# Designing a minibinder for ribosomal protein uL10

The target is the bacterial large ribosomal subunit protein uL10.

Target sequence: MKRSEKEKIVEVLHEKFSRSRAMLLTDFRGLNMTATNELRSQLRGASVEYRVVKNTLISRAAEGTDMALLKEYLFGPCAVALSYEDPLAPAKILMKFCENNPALEVKAGVVEGRAVDLAGIKRLSILPSHDVLLMQFLFLMNAPSTGLVMVLSGVMRNFMGVLEAIKRQKEGDQTDN

Starting binder: DSEKIFELAKSALEQLVAEADEISEEEKQKFIQEFIDYYQKLKKSGLSEKEKMIKLAKKAIRLQTIVIVAVISQ

In silico complex, binder last:
């Protein structure tokens, strides 16, 4: 690949990293063609971009963006999942895919400007997607104000459930030792 | 009735940050103020009440997600 072509790739990636709400790094070695095609299809269906990129290009493009937080994870072949609207979609799809395809490995990610390890990505994957939450809200916009209260309360309960799970895990870790 | 949605969403966000022991009180207030500032901007926008309500819901969901990510990233 010529130097001018690499510089164009870095420039394009830098722009994409800068506007992404979520960026997840994966190790895709050991996935067969059928599994890879299925993964790409699922990600495309949720508007999540998935790209195999050389680590040196990722590292250069990440400078000045939140992606730089993941430089320590840039070893071995990497592919990046990028989401521009729903920050939860890549975590949900990738974690579900890993259950049936253990060759796929999620390393870490940046979600809403913060570095998140595999354990954090797993916790985020159980939240409803933003599209689901917004559709519930829009469904109730034609309803009395009571319906809107119920939707907002339901969204809060889902998020509080994640906080409660974090608290239980911290208590278990302390007592386990 | 965008003001009603704002009040409900603000209350929900306040309850969420109150349970987020992992983030500082300064950071909790920053999240709440960001939502207030967003609503003040929408009031000046000239958008329809329906458009304001949709934008408020989207912003509230996003801020709640950011709070959860902040807790998890600690």
């Amino acid at each position: 690949m010529k130097r001018s072509e690499k510089e164009k790739i870095v420039e394009v990636l830098h722009e994409k990293f800068s506007r992404s709400r979520a960026m997840l790094l994966t190790d895709f070695r050991g996935l067969n063609m059928t599994a890879t095609n299925e993964l790409r299809s699922q990600l495309r269906g949720a508007s999540v971009e998935y790209r195999v990129v050389k680590n040196t290009l990722i590292s250069r493009a990440a400078e000045g963006t939140d992606m730089a937080l993941l430089k320590e994870y840039l070893f071995g072949p990497c592919a990046v999942a990028l989401s521009y609207e729903d920050p939860l979609a890549p975590a949900k799809i990738l974690m579900k895919f890993c259950e049936n395809n253990p060759a796929l490995e999620v390393k870490a990610g940046v979600v809403e400007g913060r570095a998140v390890d595999l354990a954090g990505i797993k916790r985020l994957s159980i939240l409803p997607s933003h599209d689901v939450l917004l559709m519930q809200f829009l469904f109730l916009m034609n309803a009395p104000s009571t319906g809107l209260v119920m939707v907002l309360s339901g969204v809060m309960r889902n998020f509080m459930g994640v906080l409660e799970a974090i608290k239980r895990q911290k208590e278990g870790d302390q007592t386990d030792n | 009735d965008s003001e009603k949605i704002f009040e409900l969403a603000k209350s929900a966000l306040e309850q969420l940050v109150a349970e987020a022991d992992e983030i500082s009180e300064e950071e909790k207030q920053k999240f709440i103020q960001e939502f207030i500032d967003y609503y003040q901007k929408l009031k000046k926008s000239g958008l329809s009440e329906k458009e304001k309500m949709i934008k408020l819901a989207k912003k509230a969901i996003r801020l709640q997600t950011i709070v959860i990510v902040a807790v998890i990233s600690q």

All structures and binding outcomes here are predictions, with no laboratory measurements behind them.

## Helix 1 and the C-terminal end of helix 3

The first candidate, E19R+I68V, scores level with the starting design, which stays in place. In the binder's helix 1, Arg19 keeps glutamate's contact with the target's Met160 and adds a backbone hydrogen bond to its Lys167. In helix 3, Val68 sits against the target's Phe159 and Leu163, as isoleucine does, and also meets Val162. The added contacts bring no clear advantage.

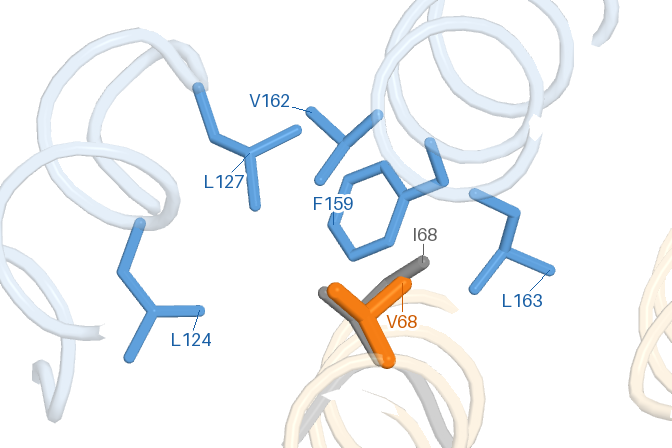
I68V beside the target's Phe159, Val162 and Leu163, with the old side chain gray, the new one orange and target residues blue. Dashes in these pictures mark polar contacts in a single prediction; the description keeps to bonds found in a majority of the models.

I5F+I68V is predicted to bind more tightly and becomes the best design so far. Phe5, in helix 1, keeps the hydrophobic contact with the target's Phe137 and trades Leu148 for Leu152, while Val68 again picks up Val162. The binder's Glu19 and Asp21 also engage the target's Lys167, and its Val71 reaches Ile166. The previous result hints that Phe5 contributes, but neither mutation is tested alone.

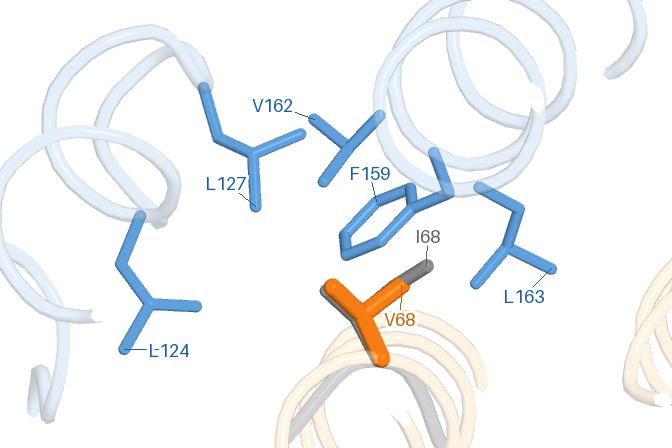
I68V with the target's Leu124, Leu127, Phe159, Val162 and Leu163.

A70D+V71L, near the end of helix 3, is a predicted loss. Asp70 turns alanine's simple contact with the target's Arg114 into a salt bridge, while Leu71 keeps the target's Leu163 but loses Ile166. Exposed salt bridges often add little, and this one may not make up for the lost hydrophobic contact.

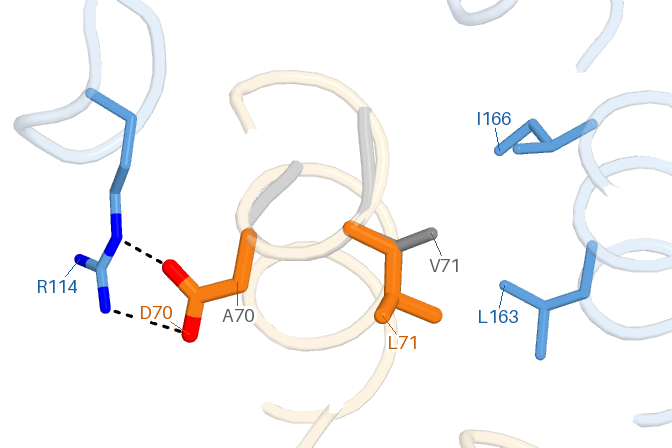
V71L and A70D with the target's Arg114, Leu163 and Ile166.

F5I+A20F scores below the best design so far. Restoring Ile5 moves its contact from the target's Leu152 back to Leu148. In the loop after helix 1, Phe20 rests against the target's Leu163, which alanine only grazes. However, the binder's Leu16 loses that same leucine, its Ala12 loses Met156, and its Glu19 loses a salt bridge to Lys167. The bulky ring may be displacing helix 1.

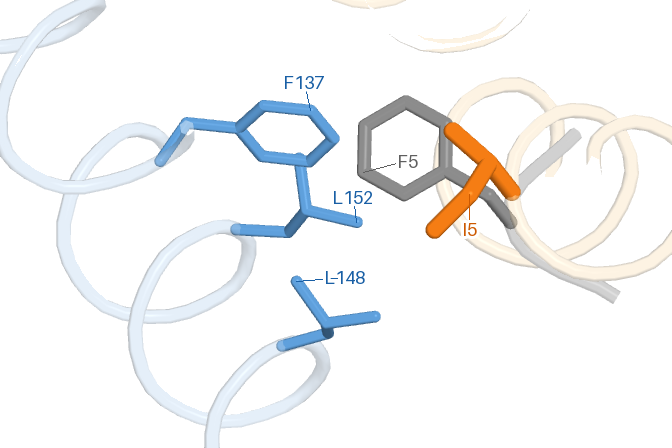
F5I with the target's Phe137, Leu148 and Leu152.

## Helix 3 and the target's polar patch

With I61K+T65S, predicted binding is far weaker, and the binder adopts a different pose. Before the change, Ile61 lies against the target's His130 and Leu133, and Thr65 touches Leu88 and hydrogen-bonds to His130. Afterward, Lys61 sits by the target's Arg21, a like charge, and pairs with Glu85, while Ser65 hydrogen-bonds to Glu112. The original residues probably help seat helix 3, a job that a long charged side chain and a smaller polar one do poorly together.

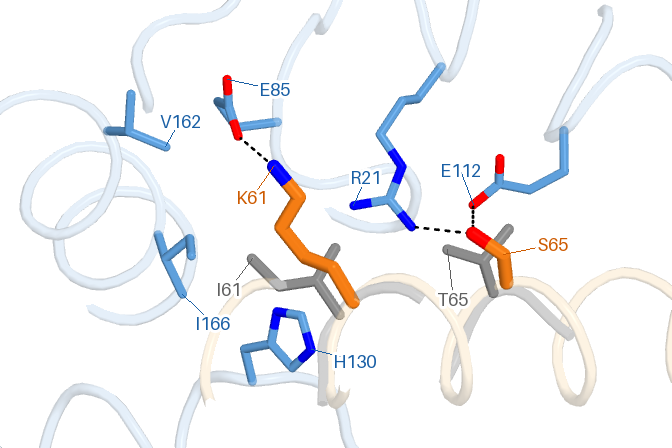
I61K and T65S, with the old binder laid onto the new pose, near the target's Arg21, Glu85, Glu112 and His130.

A70P+V71L is expected to reduce affinity sharply. Ala70 normally meets the target's Arg114, and Val71 its Leu163 and Ile166, but this candidate cannot be placed reliably enough to read new contacts. Leu71 does less harm when paired with Asp70, which casts suspicion on proline. Lacking a backbone amide hydrogen, it could disrupt the end of helix 3.

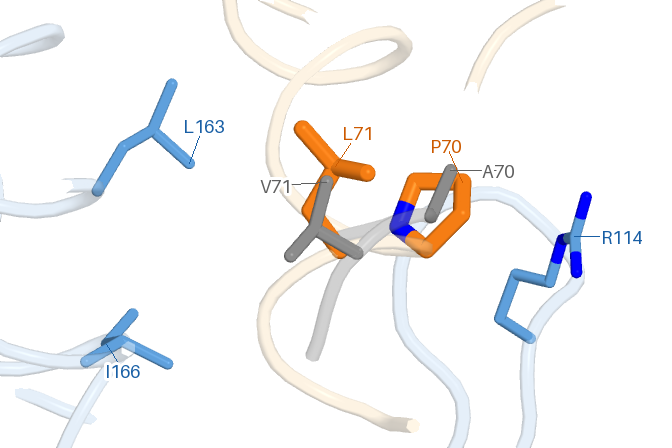
V71L and A70P with the target's Arg114, Leu163 and Ile166.

R62Y+I66L scores far below the best design so far. The binder's Arg62 forms a salt bridge with the target's Glu112, despite lying close to the target's positive Arg21. Neutral Tyr62 cannot replace that bridge and only skims both residues and His130. Leu66 touches Glu112 much as isoleucine does, so position 62 is the likelier source of the loss.

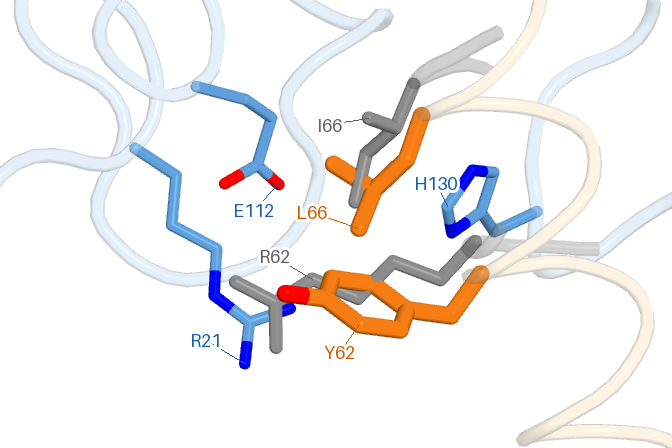
R62Y and I66L with the target's Arg21, Glu112 and His130.

A12S+I66K brings a predicted gain and is carried forward as the best design so far. In helix 1, Ser12 keeps alanine's contact with the target's Met156. In helix 3, Lys66 keeps isoleucine's contact with Glu112. Lysine plausibly suits an acidic neighbor better, but no salt bridge appears, and the unchanged contacts do not explain the gain.

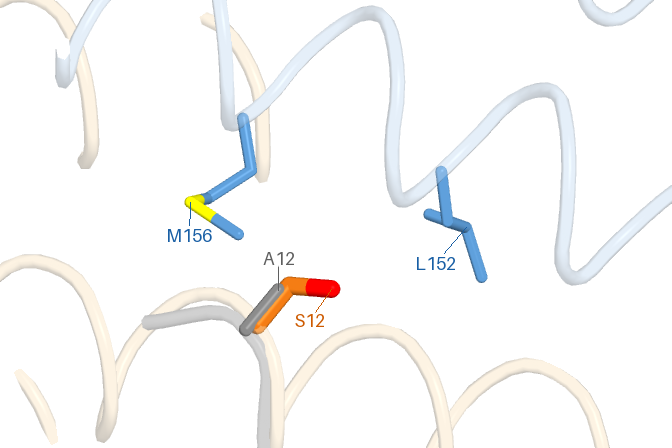
A12S with the target's Leu152 and Met156.

A70V+V71I is predicted to bind more weakly. Both side chains grow but keep their target partners, Arg114 for Val70 and Leu163 and Ile166 for Ile71. Helix 1 contacts shift a little, with Phe5 reaching the target's Leu148 and Gln15 replacing Ser12 against Met156. No clear cause emerges, though crowding or valine's lower helix propensity at position 70 could contribute.

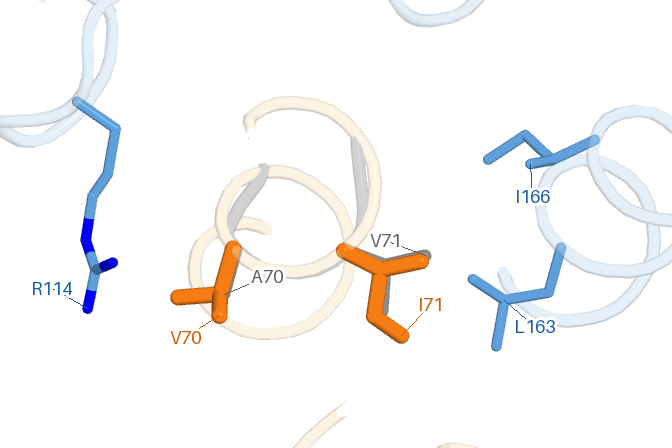
V71I and A70V with the target's Arg114, Leu163 and Ile166.

## Position 64 and the edges of the interface

Q64D+Q74E leaves predicted binding essentially unchanged and is not kept. In helix 3, Asp64 touches the target's Phe159 just as glutamine does. At the binder's C-terminus, Glu74 only brushes the target's Arg114 and Lys170, forming no salt bridge. Neither new charge finds a firm partner.

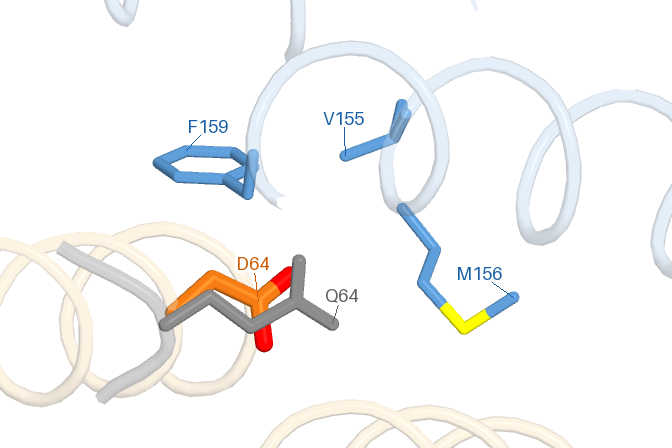
Q64D with the target's Val155, Met156 and Phe159.

K4E+L8A, early in helix 1, scores on a par with the best design so far and is also set aside. Glu4 loses lysine's hydrogen bond to the target's Ser145. Ala8 gives up leucine's contact with Val149 and scarcely reaches Leu152, which the binder's Ala9 now meets. These contacts seem dispensable, or else small rearrangements compensate for them.

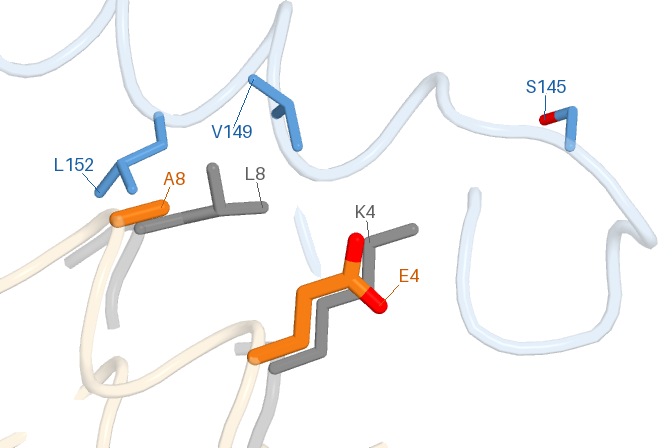
L8A and K4E with the target's Ser145, Val149 and Leu152.

A20P+I72M is expected to reduce affinity. Late in helix 3, Met72 retains isoleucine's contacts with the target's Gly120, Leu124 and Ile166 and adds Arg123. Pro20, like alanine, hardly meets the target's Leu163, but its neighbors suffer: Glu19 loses its backbone hydrogen bond to Lys167, and Asp21 loses its salt bridge there. Proline may be reshaping the loop, although the binder's Ala70 also slips off the target's Arg114.

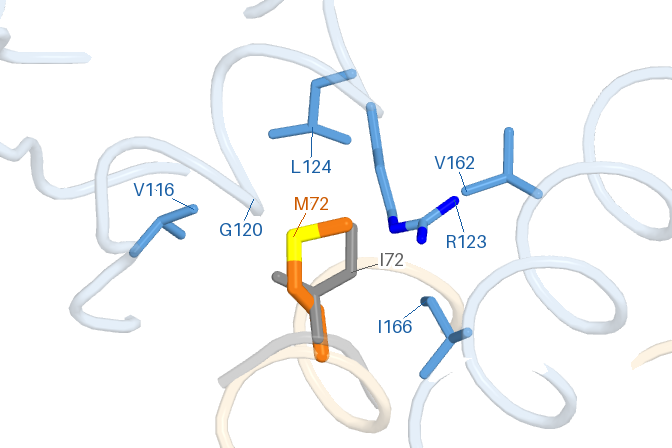
I72M among the target's Val116, Gly120, Arg123, Leu124, Val162 and Ile166.

## Helix 1 and the start of helix 3

F5G+L16F comes out as a predicted loss. Gly5 gives up the ring's contacts with the target's Phe137 and Leu152. Phe16 adds Met156 to leucine's target partners, Phe159, Met160 and Leu163, yet the binder's Leu8 and Ser12 lose contacts and its Glu22 loses a salt bridge to the target's Lys170. Glycine could loosen helix 1, or the larger residue at 16 could push it out of place.

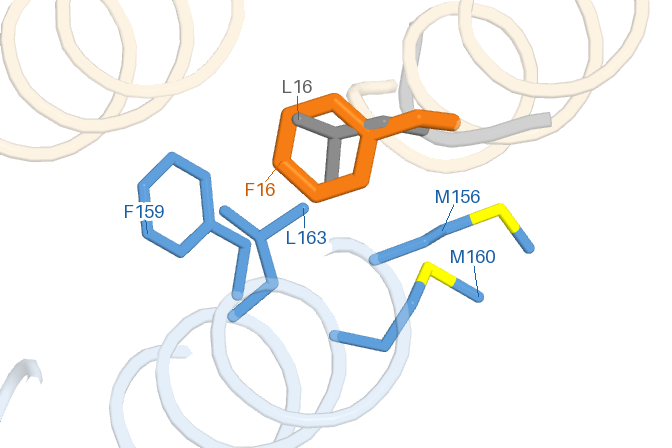
L16F with the target's Met156, Phe159, Met160 and Leu163.

K4P+K58Q also scores below the best design so far. Pro4 loses the hydrogen bond to the target's Ser145, but so does Glu4 in a candidate that holds level. In helix 3, Gln58 falls nearly out of reach of the target's Leu134, which lysine's long hydrocarbon stem can cover, and the binder's Ile54 loses Leu138. Looser packing here may explain the result, though proline could also disturb helix 1.

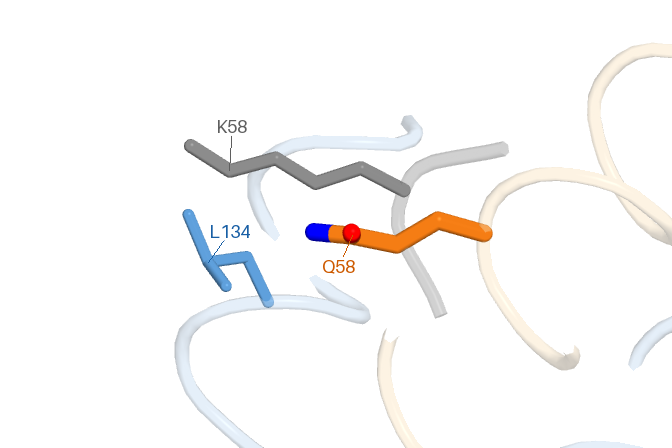
K58Q beside the target's Leu134.

For S12K+K50L, the predicted loss is large. Lys12 keeps serine's contact with the target's Met156 and adds a hydrogen bond to Ser153. At the start of helix 3, Leu50 touches the target's Met141 as lysine does. These contacts do not account for the drop, but a long, charged side chain may be costly in a spot that accommodates alanine and serine.

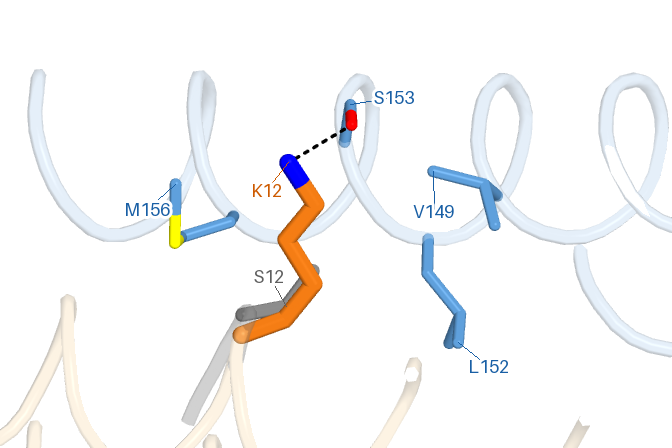
S12K with the target's Val149, Leu152, Ser153 and Met156.

## The middle of helix 3 and the flanking sites

D21N+Q64E makes no real difference to predicted binding, so the best design so far stands. The binder's Asn21 loses aspartate's salt bridge to the target's Lys167, apparently at little cost. Glu64 meets the target's Phe159, as glutamine and aspartate do, suggesting that these polar side chains are interchangeable here.

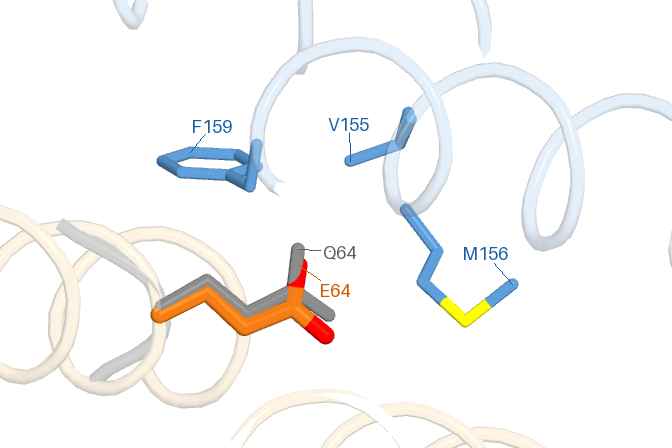
Q64E with the target's Val155, Met156 and Phe159.

R62E+Q74R is predicted to bind much more weakly. Glu62 swaps the salt bridge to the target's Glu112 for one to its Arg21. Arg74 replaces a glutamine that makes little contact and puts a positive charge near the target's Lys170. That repulsion may contribute, but both candidates lacking Arg62 fare very badly, which suggests that its pairing with Glu112 is hard to replace.

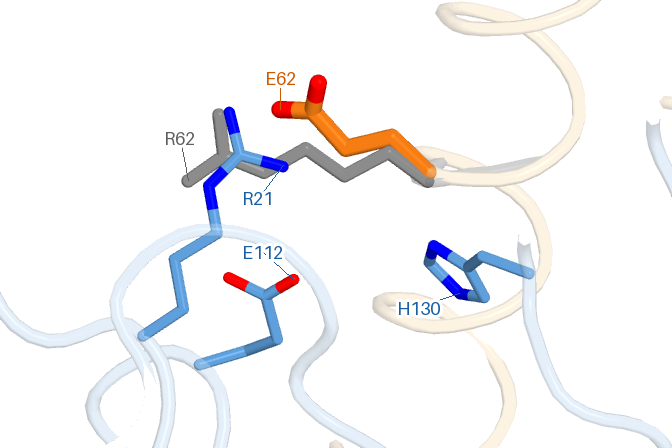
R62E with the target's Arg21, Glu112 and His130.

F5S+Q64F is expected to enhance affinity and becomes the best design so far. Where glutamine meets only the target's Phe159, Phe64 nestles among Phe137, Met156 and Phe159, a hydrophobic cluster well suited to an aromatic ring. Ser5 leaves the target's Phe137 and Leu152 for Met141, and the binder's Leu8 moves from Val149 and Leu152 to Met141 and Met150. Phe64 may take over Phe5's role at Phe137 while serine lets this region resettle, so the credit belongs to the pair.

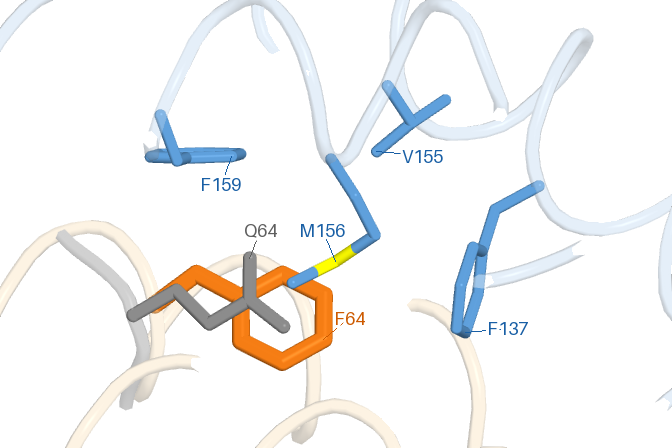
Q64F with the target's Phe137, Val155, Met156 and Phe159.

## The whole interface

That candidate is the best overall. It differs from the start by I5S+A12S+Q64F+I66K+I68V, is predicted to bind far more tightly, and has a confidently modelled interface.

Final binder: DSEKSFELAKSSLEQLVAEADEISEEEKQKFIQEFIDYYQKLKKSGLSEKEKMIKLAKKAIRLFTKVVVAVISQ

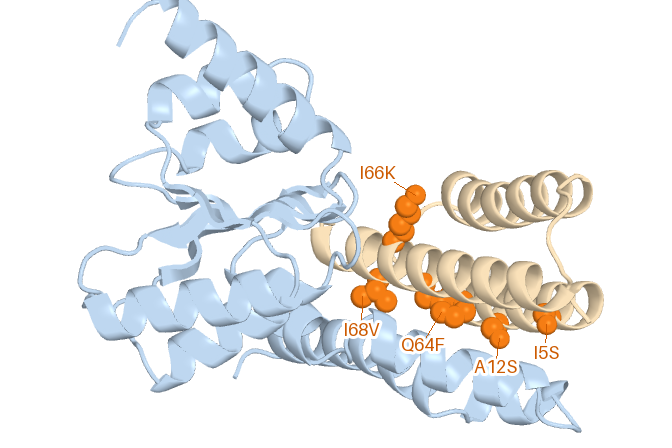
The final complex, with the target pale blue, the binder pale orange and side chains that differ from the start as orange spheres.

The predictions favor a hydrophobic face built mainly on helix 3, with the caveat that every mutation is tested in a pair. Phe64, accompanied by Ser5, fills the space among the target's Phe137, Met156 and Phe159. The binder's Leu16, Val68, Val71 and Ile72 supply aliphatic contacts along the target's surface from Phe159 to Ile166. Its Ile61, Thr65 and Lys58 cover the region around the target's His130 and Leu134, with threonine providing a hydrogen bond.

The most important charge appears to be the binder's Arg62, paired with the target's Glu112, and the favored design adds Lys66 alongside it. Small residues are preferred at binder positions 12, 20 and 70. Lys4, Leu8 and Asp21 look more replaceable.

The predictions argue against replacing Arg62, changing Ile61 and Thr65 together, introducing proline at the sites tried, or adding bulk at positions 12, 16, 20, 70 and 71. They also give little reason to chase an extra salt bridge or hydrogen bond at the expense of the hydrophobic fit.